# Single-residue variants of a minibinder against an ABM domain-containing protein

The target was an ABM domain-containing protein from Pseudomonadota.

Target sequence: MTAPITVIAQIKLAKGKTEKDLLTASDAFEVGFASKQPGILRRELVRKPDGTYLDVVKFRSANDMDVVIEKEKTSEICHAFFSVMDMTDEEFEVCQSLKTYE

Starting binder sequence: SDRAELEAKEAELVALLKAGREKEGKRLFKRILDRFKDASPDVQKHLEEVYIQARWLAIQYKLSQ

This is the structural model for those sequences.
């Protein structure tokens, strides 16, 4: 297996959306999509002190991430999740996952 | 058509992001969103697919660095 990666997406809410909207969409995304992806090992959604959010996703490999993203393109659940985010104001960090502790 | 215009702009966006020109890509994507904000549901669904593709290309560029 190739090395796991962690992608950290900085997210702002779309205009008119609330944290409740985000959490509702994230729950639906987890149940209907993310939990079914063998390439997604872990997700954590956090709120920063400045009121913006980070979606922290550990993928099994870069290739597995590519498979997940291809499936996202045709998933209505994924589109609904992305619709609560400001698509013009998103930043990513792409990291090698060194250790995960439970 | 709106779809053909969006596909042409998508090709430009893909080229920018593959070249690592992230700032220019973000500016173009904002213009694309504004241009098609009132477009048909079909065009708006394709716009969401363009967004997902743009995210992926930006991530791929960072992985290659």
């Amino acid at each position: 297996m190739t090395a796991p990666i962690t992608v950290i997406a900085q997210i702002k809410l779309a205009k008119g959306k609330t944290e409740k909207d985000l959490l509702t969409a994230s729950d639906a995304f987890e149940v209907g999509f993310a939990s079914k992806q063998p390439g997604i090992l872990r997700r954590e959604l956090v709120r920063k002190p400045d009121g913006t959010y980070l979606d922290v996703v550990k993928f099994r490999s870069a290739n597995d991430m590519d498979v997940v993203i291809e499936k996202e393109k045709t998933s209505e659940i994924c589109h609904a999740f992305f619709s609560v985010m400001d698509m013009t104001d998103e930043e990513f960090e792409v990291c090698q996952s060194l250790k995960t502790y439970e | 058509s709106d779809r053909a215009e969006l596909e042409a702009k998508e090709a430009e966006l893909v080229a920018l992001l593959k070249a690592g020109r992230e700032k220019e890509g973000k500016r173009l994507f904002k213009r694309i969103l504004d241009r098609f904000k009132d477009a048909s549901p079909d065009v708006q669904k394709h716009l969401e697919e363009v967004y997902i593709q743009a995210r992926w290309l930006a991530i791929q560029y960072k992985l290659s660095q």

All structures and all effects on binding, whether gains, losses or no change, were computed rather than measured.

## 1. E49->Y

In the starting design, the initial baseline, E49 of binder helix 3 only grazed target K73 and H79. With E49->Y, the binder ended up with about the same predicted binding, and the replacement was not kept. The ring packed against both residues, but binder Q53 lost its hydrogen bond to target K73, among other shifts, so gains and losses may have cancelled.

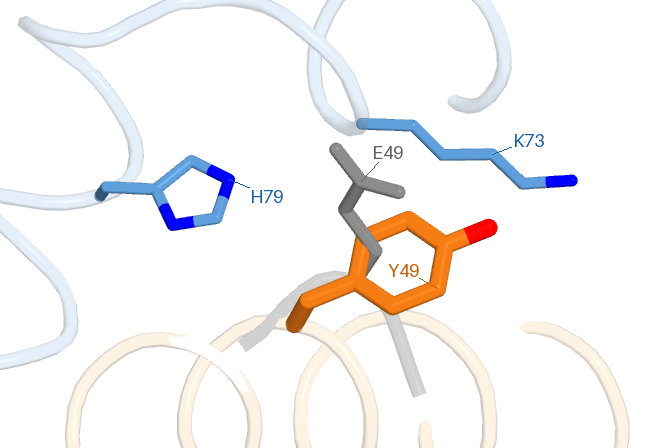
E49->Y is shown with the old side chain in gray, the new one in orange, and target K73 and H79 in blue. Only one of the repeated predictions is pictured each time, with dashes for its possible hydrogen bonds; the discussion ignores those that don't recur across predictions.

## 2. K45->H

Binder K45, in helix 3, made marginal contact with target H79. The binder bearing K45->H was predicted to stick about as well as the baseline, which was retained. Histidine rested against H79 and hydrogen-bonded to target E76, gains possibly offset by loss of the hydrogen bond from binder Q53 to target K73.

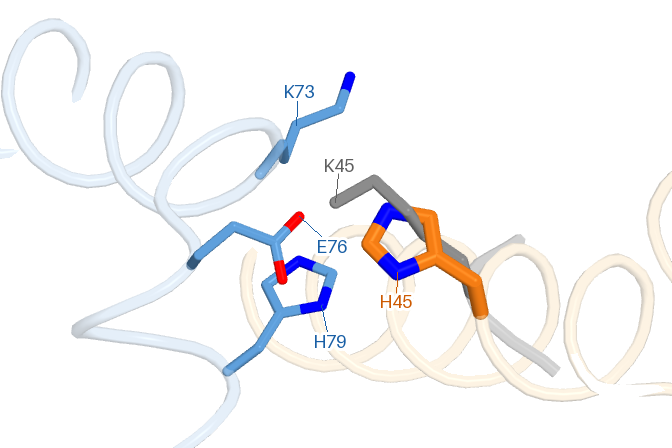
K45->H is shown with target K73, E76 and H79.

## 3. W56->F

Binder W56, in helix 3, lay against target D66 and I69 and hydrogen-bonded to D66. The W56->F variant showed essentially unchanged binding in the model and was set aside. Phenylalanine preserved the packing without the hydrogen bond, suggesting that this bond contributed little.

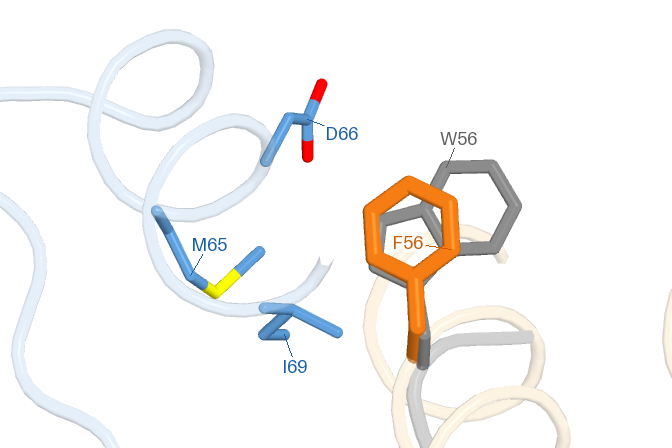
W56->F is shown with target M65, D66 and I69.

## 4. Q60->H

Binder Q60, in helix 3, also hydrogen-bonded to target D66. After Q60->H, predicted binding held steady, and the baseline stood. Histidine kept the bond and added packing against D66, while binder L33 lost contact with target T88. Either polar side chain appeared able to partner the aspartate.

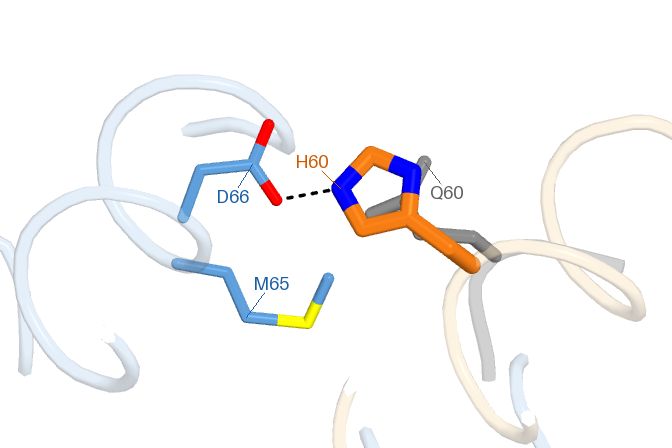
Q60->H is shown with target M65 and D66.

## 5. L33->V

Binder L33, in helix 2, touched the target loop residues M87 and T88. Incorporating L33->V made little difference to computed affinity, and leucine stayed. The shorter valine reached only T88, which binder F29 now also touched, while binder Q53 and W56 lost their hydrogen bonds to the target. Contact with M87 from this position seemed dispensable.

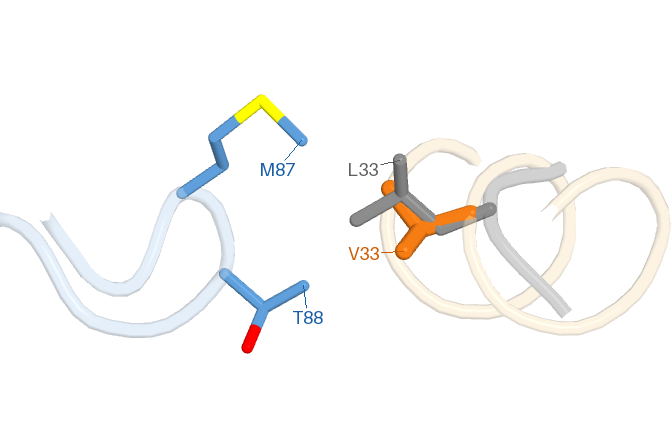
L33->V is shown with target M87 and T88.

## 6. K62->Y

Binder K62, late in helix 3, lay against the target strand residues F92 and V94. With K62->Y, the modelled complex seemed more loosely bound, and the variant was dropped. No reliable pose emerged, so the contacts could not explain the loss.

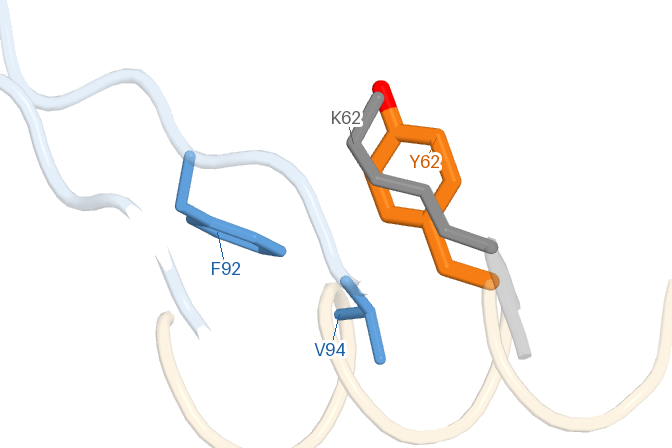
K62->Y is shown with target F92 and V94.

## 7. I59->M

Binder I59, in helix 3, sat on a hydrophobic patch formed by target M65, F92 and V94. As for I59->M, the binder ended up binding about as well as before in the prediction, and isoleucine was retained. Methionine reached the same residues, probably because its flexible, nonpolar chain could adapt to the same space.

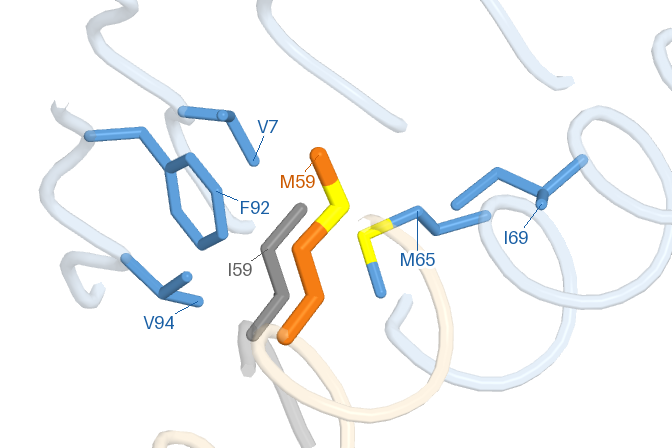
I59->M is shown with target V7, M65, I69, F92 and V94.

## 8. I52->D

Binder I52, in helix 3, packed against target E72, K73 and F82. The binder bearing I52->D was predicted to stick far worse than the baseline and was discarded. Its placement was too uncertain to assign contacts. A carboxylate would plausibly be costly to bury against F82 and could be repelled by E72.

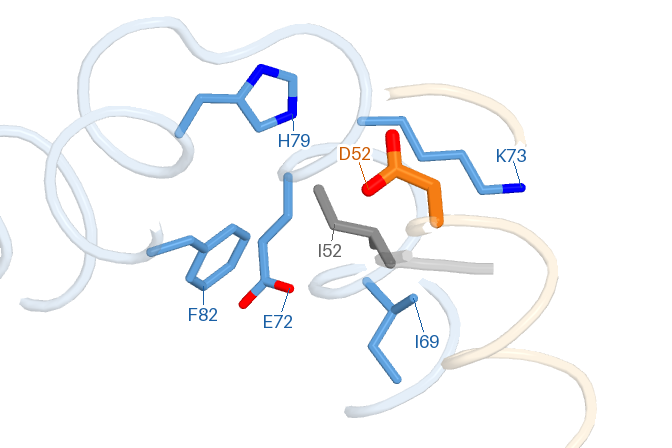
I52->D is shown with target I69, E72, K73, H79 and F82.

## 9. K26->N

Binder K26, in helix 2, formed a salt bridge with target E91. The K26->N variant showed reduced predicted binding and was not carried forward. The model gave no dependable arrangement, but a short, neutral asparagine cannot form that salt bridge, which may account for the decline.

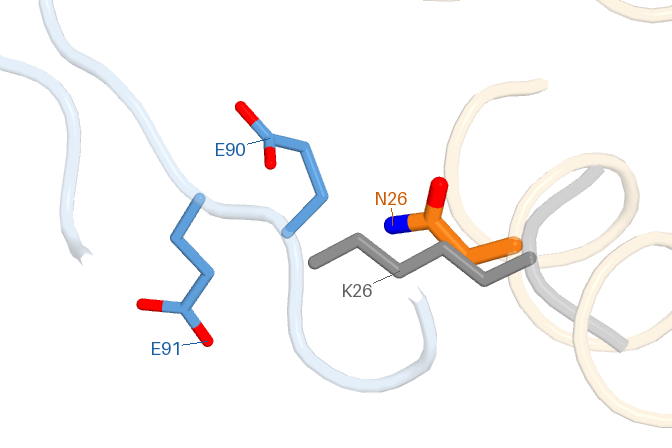
K26->N is shown with target E90 and E91.

## 10. Y51->I

Binder Y51, in helix 3, contacted target F82 and M87 and hydrogen-bonded to target E90. After Y51->I, computed binding held level with the baseline, which remained in place. Isoleucine kept only the M87 contact, and binder R55 lost its salt bridge to target E72. A new salt bridge from binder K30 to target D89 and packing of R55 against E90 may have compensated.

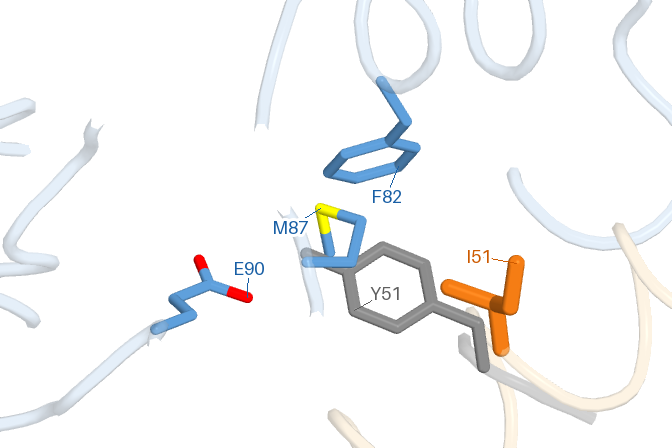
Y51->I is shown with target F82, M87 and E90.

## 11. I59->Y

This replacement put an aromatic ring where binder I59 met target M65, F92 and V94. Incorporating I59->Y reduced predicted affinity, so isoleucine stayed. The new contacts could not be established. Since methionine had been tolerated, the rigid bulk or polar hydroxyl of tyrosine may have suited the patch poorly.

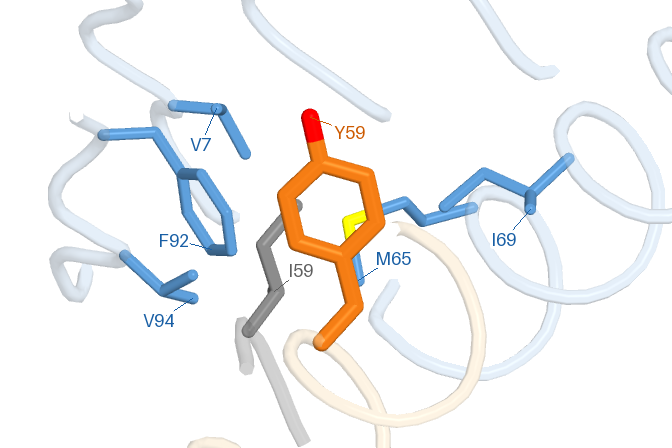
I59->Y is shown with target V7, M65, I69, F92 and V94.

## 12. K62->F

Here phenylalanine replaced the binder lysine lying against target F92 and V94. With K62->F, the complex seemed more loosely bound in the calculation, and the baseline was kept. Again there was no trustworthy pose. The losses with both aromatic residues suggested that lysine's flexibility or charge mattered, despite its nonpolar partners.

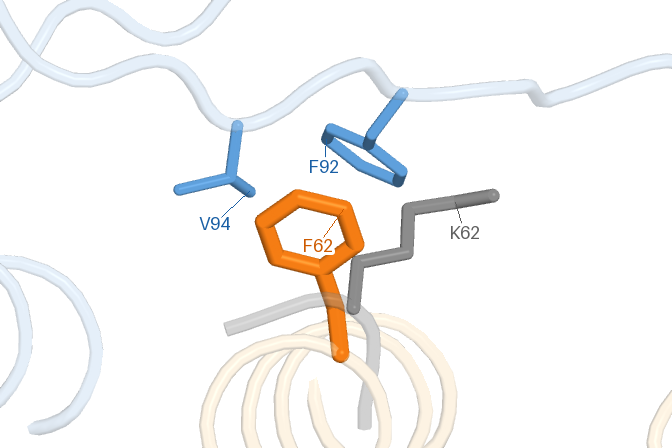
K62->F is shown with target F92 and V94.

## 13. E48->M

Binder E48, in helix 3, touched target H79 and hydrogen-bonded to it. With E48->M, the binder ended up with far better predicted binding, and this variant became the baseline. Methionine stayed against H79 and also reached target F82 and M87. Covering this nonpolar surface with an uncharged chain probably outweighed the loss of both the hydrogen bond and the salt bridge from binder R55 to target E72.

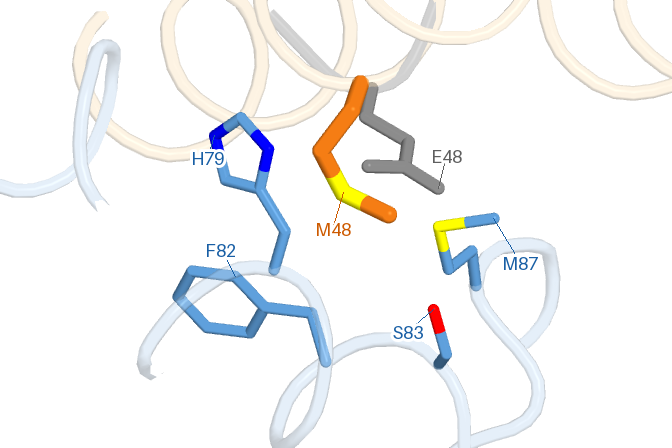
E48->M is shown with target H79, F82, S83 and M87.

## 14. Q53->E

Binder Q53, in helix 3, rested against target K73 and hydrogen-bonded to it. The binder bearing Q53->E was expected to stick about as well as the M48 baseline, and the replacement was not adopted. Glutamate kept the packing and formed a salt bridge with K73, an attraction perhaps balanced by the cost of desolvating the charges.

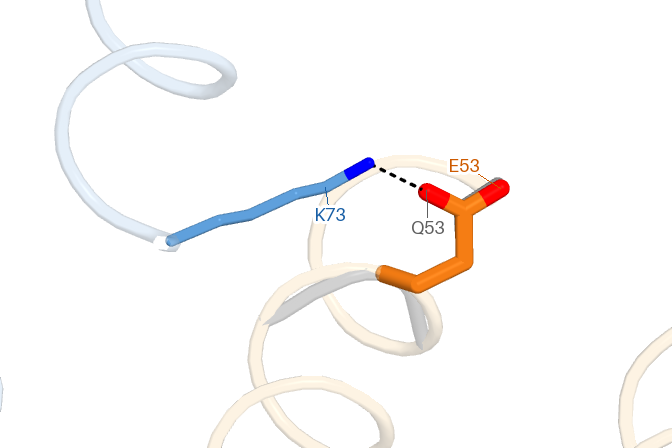
Q53->E is shown with target K73.

## 15. Y51->Q

In this baseline, binder Y51 packed against target F82, M87 and E90 and hydrogen-bonded to E90. The Y51->Q variant showed reduced binding in the model and was rejected. Glutamine touched only M87, hydrogen-bonding to its backbone, while binder F29, L33 and M48 all lost contact with that residue. Given the tolerance of isoleucine in the earlier baseline, a hydrophobic side chain here may have supported the cluster around M87.

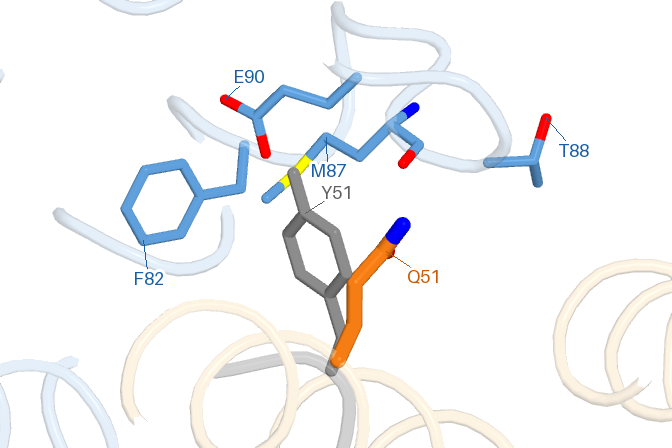
Y51->Q is shown with target F82, M87, T88 and E90.

## 16. L63->V

Binder L63, near the end of helix 3, contacted target V94. After L63->V, predicted binding deteriorated sharply versus the baseline, and leucine was retained. Valine still touched V94, and binder M48 gained target S83, but binder I59 lost V94 and binder Y51 no longer packed against target E90. The shorter, β-branched valine, less favorable in helices, may have altered how helix 3 was seated, although these shifts only partly explained so large a loss.

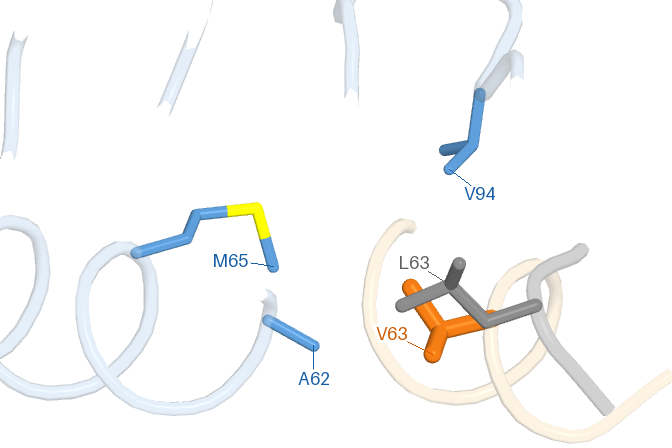
L63->V is shown with target A62, M65 and V94.

## 17. W56->L

Leucine replaced binder W56, which packed against target D66 and I69 and hydrogen-bonded to D66. Incorporating W56->L boosted computed affinity, and the replacement was carried forward. Leucine kept both packing contacts without the hydrogen bond, while binder Y51 ceased to pack against target E90. The contacts alone did not explain the gain. As phenylalanine had been neutral, albeit in the earlier baseline, a smaller aliphatic chain may have fitted this target helix better than a ring.

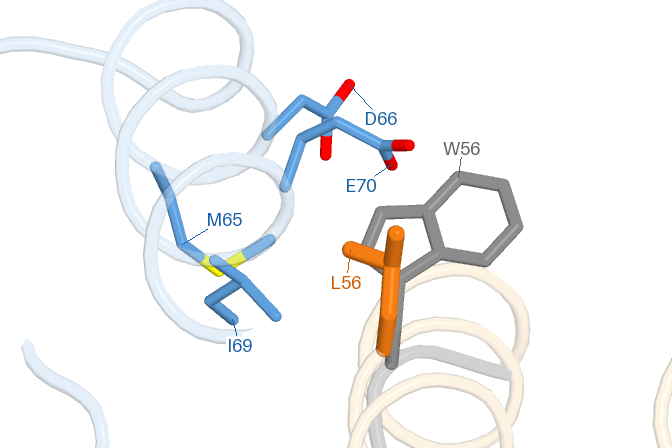
W56->L is shown with target M65, D66, I69 and E70.

## Final design and target preferences

The best design combined E48->M and W56->L and ranked far above the start in predicted binding.

Final binder sequence: SDRAELEAKEAELVALLKAGREKEGKRLFKRILDRFKDASPDVQKHLMEVYIQARLLAIQYKLSQ

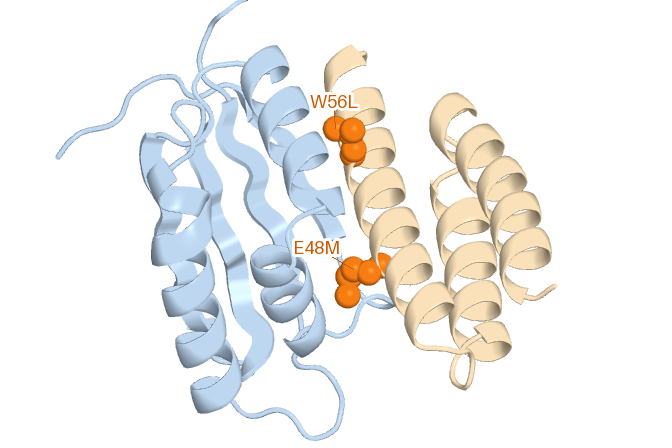
The final complex is shown with the target in pale blue, the binder in pale orange, and side chains that differ from the start as orange spheres.

The predictions favored a largely hydrophobic face on binder helix 3. Methionine at 48 covered target H79, F82 and M87, alongside tyrosine at 51 and isoleucine at 52. Further along, the preferred residues were leucine at 56 against target D66 and I69, isoleucine or methionine at 59 against target M65, F92 and V94, and leucine at 63 against target I5 and V94. Around this face, they favored keeping binder K62 and the salt bridge from binder K26 to target E91. Binder R55 paired with target E90 but was never varied.

The predictions argued most strongly against aspartate at binder position 52, valine at 63 and the original glutamate at 48. They also disfavored tyrosine at 59, aromatic residues at 62, glutamine at 51 and asparagine at 26. Added contacts at 45, 49, 53 and 60 brought no clear predicted benefit.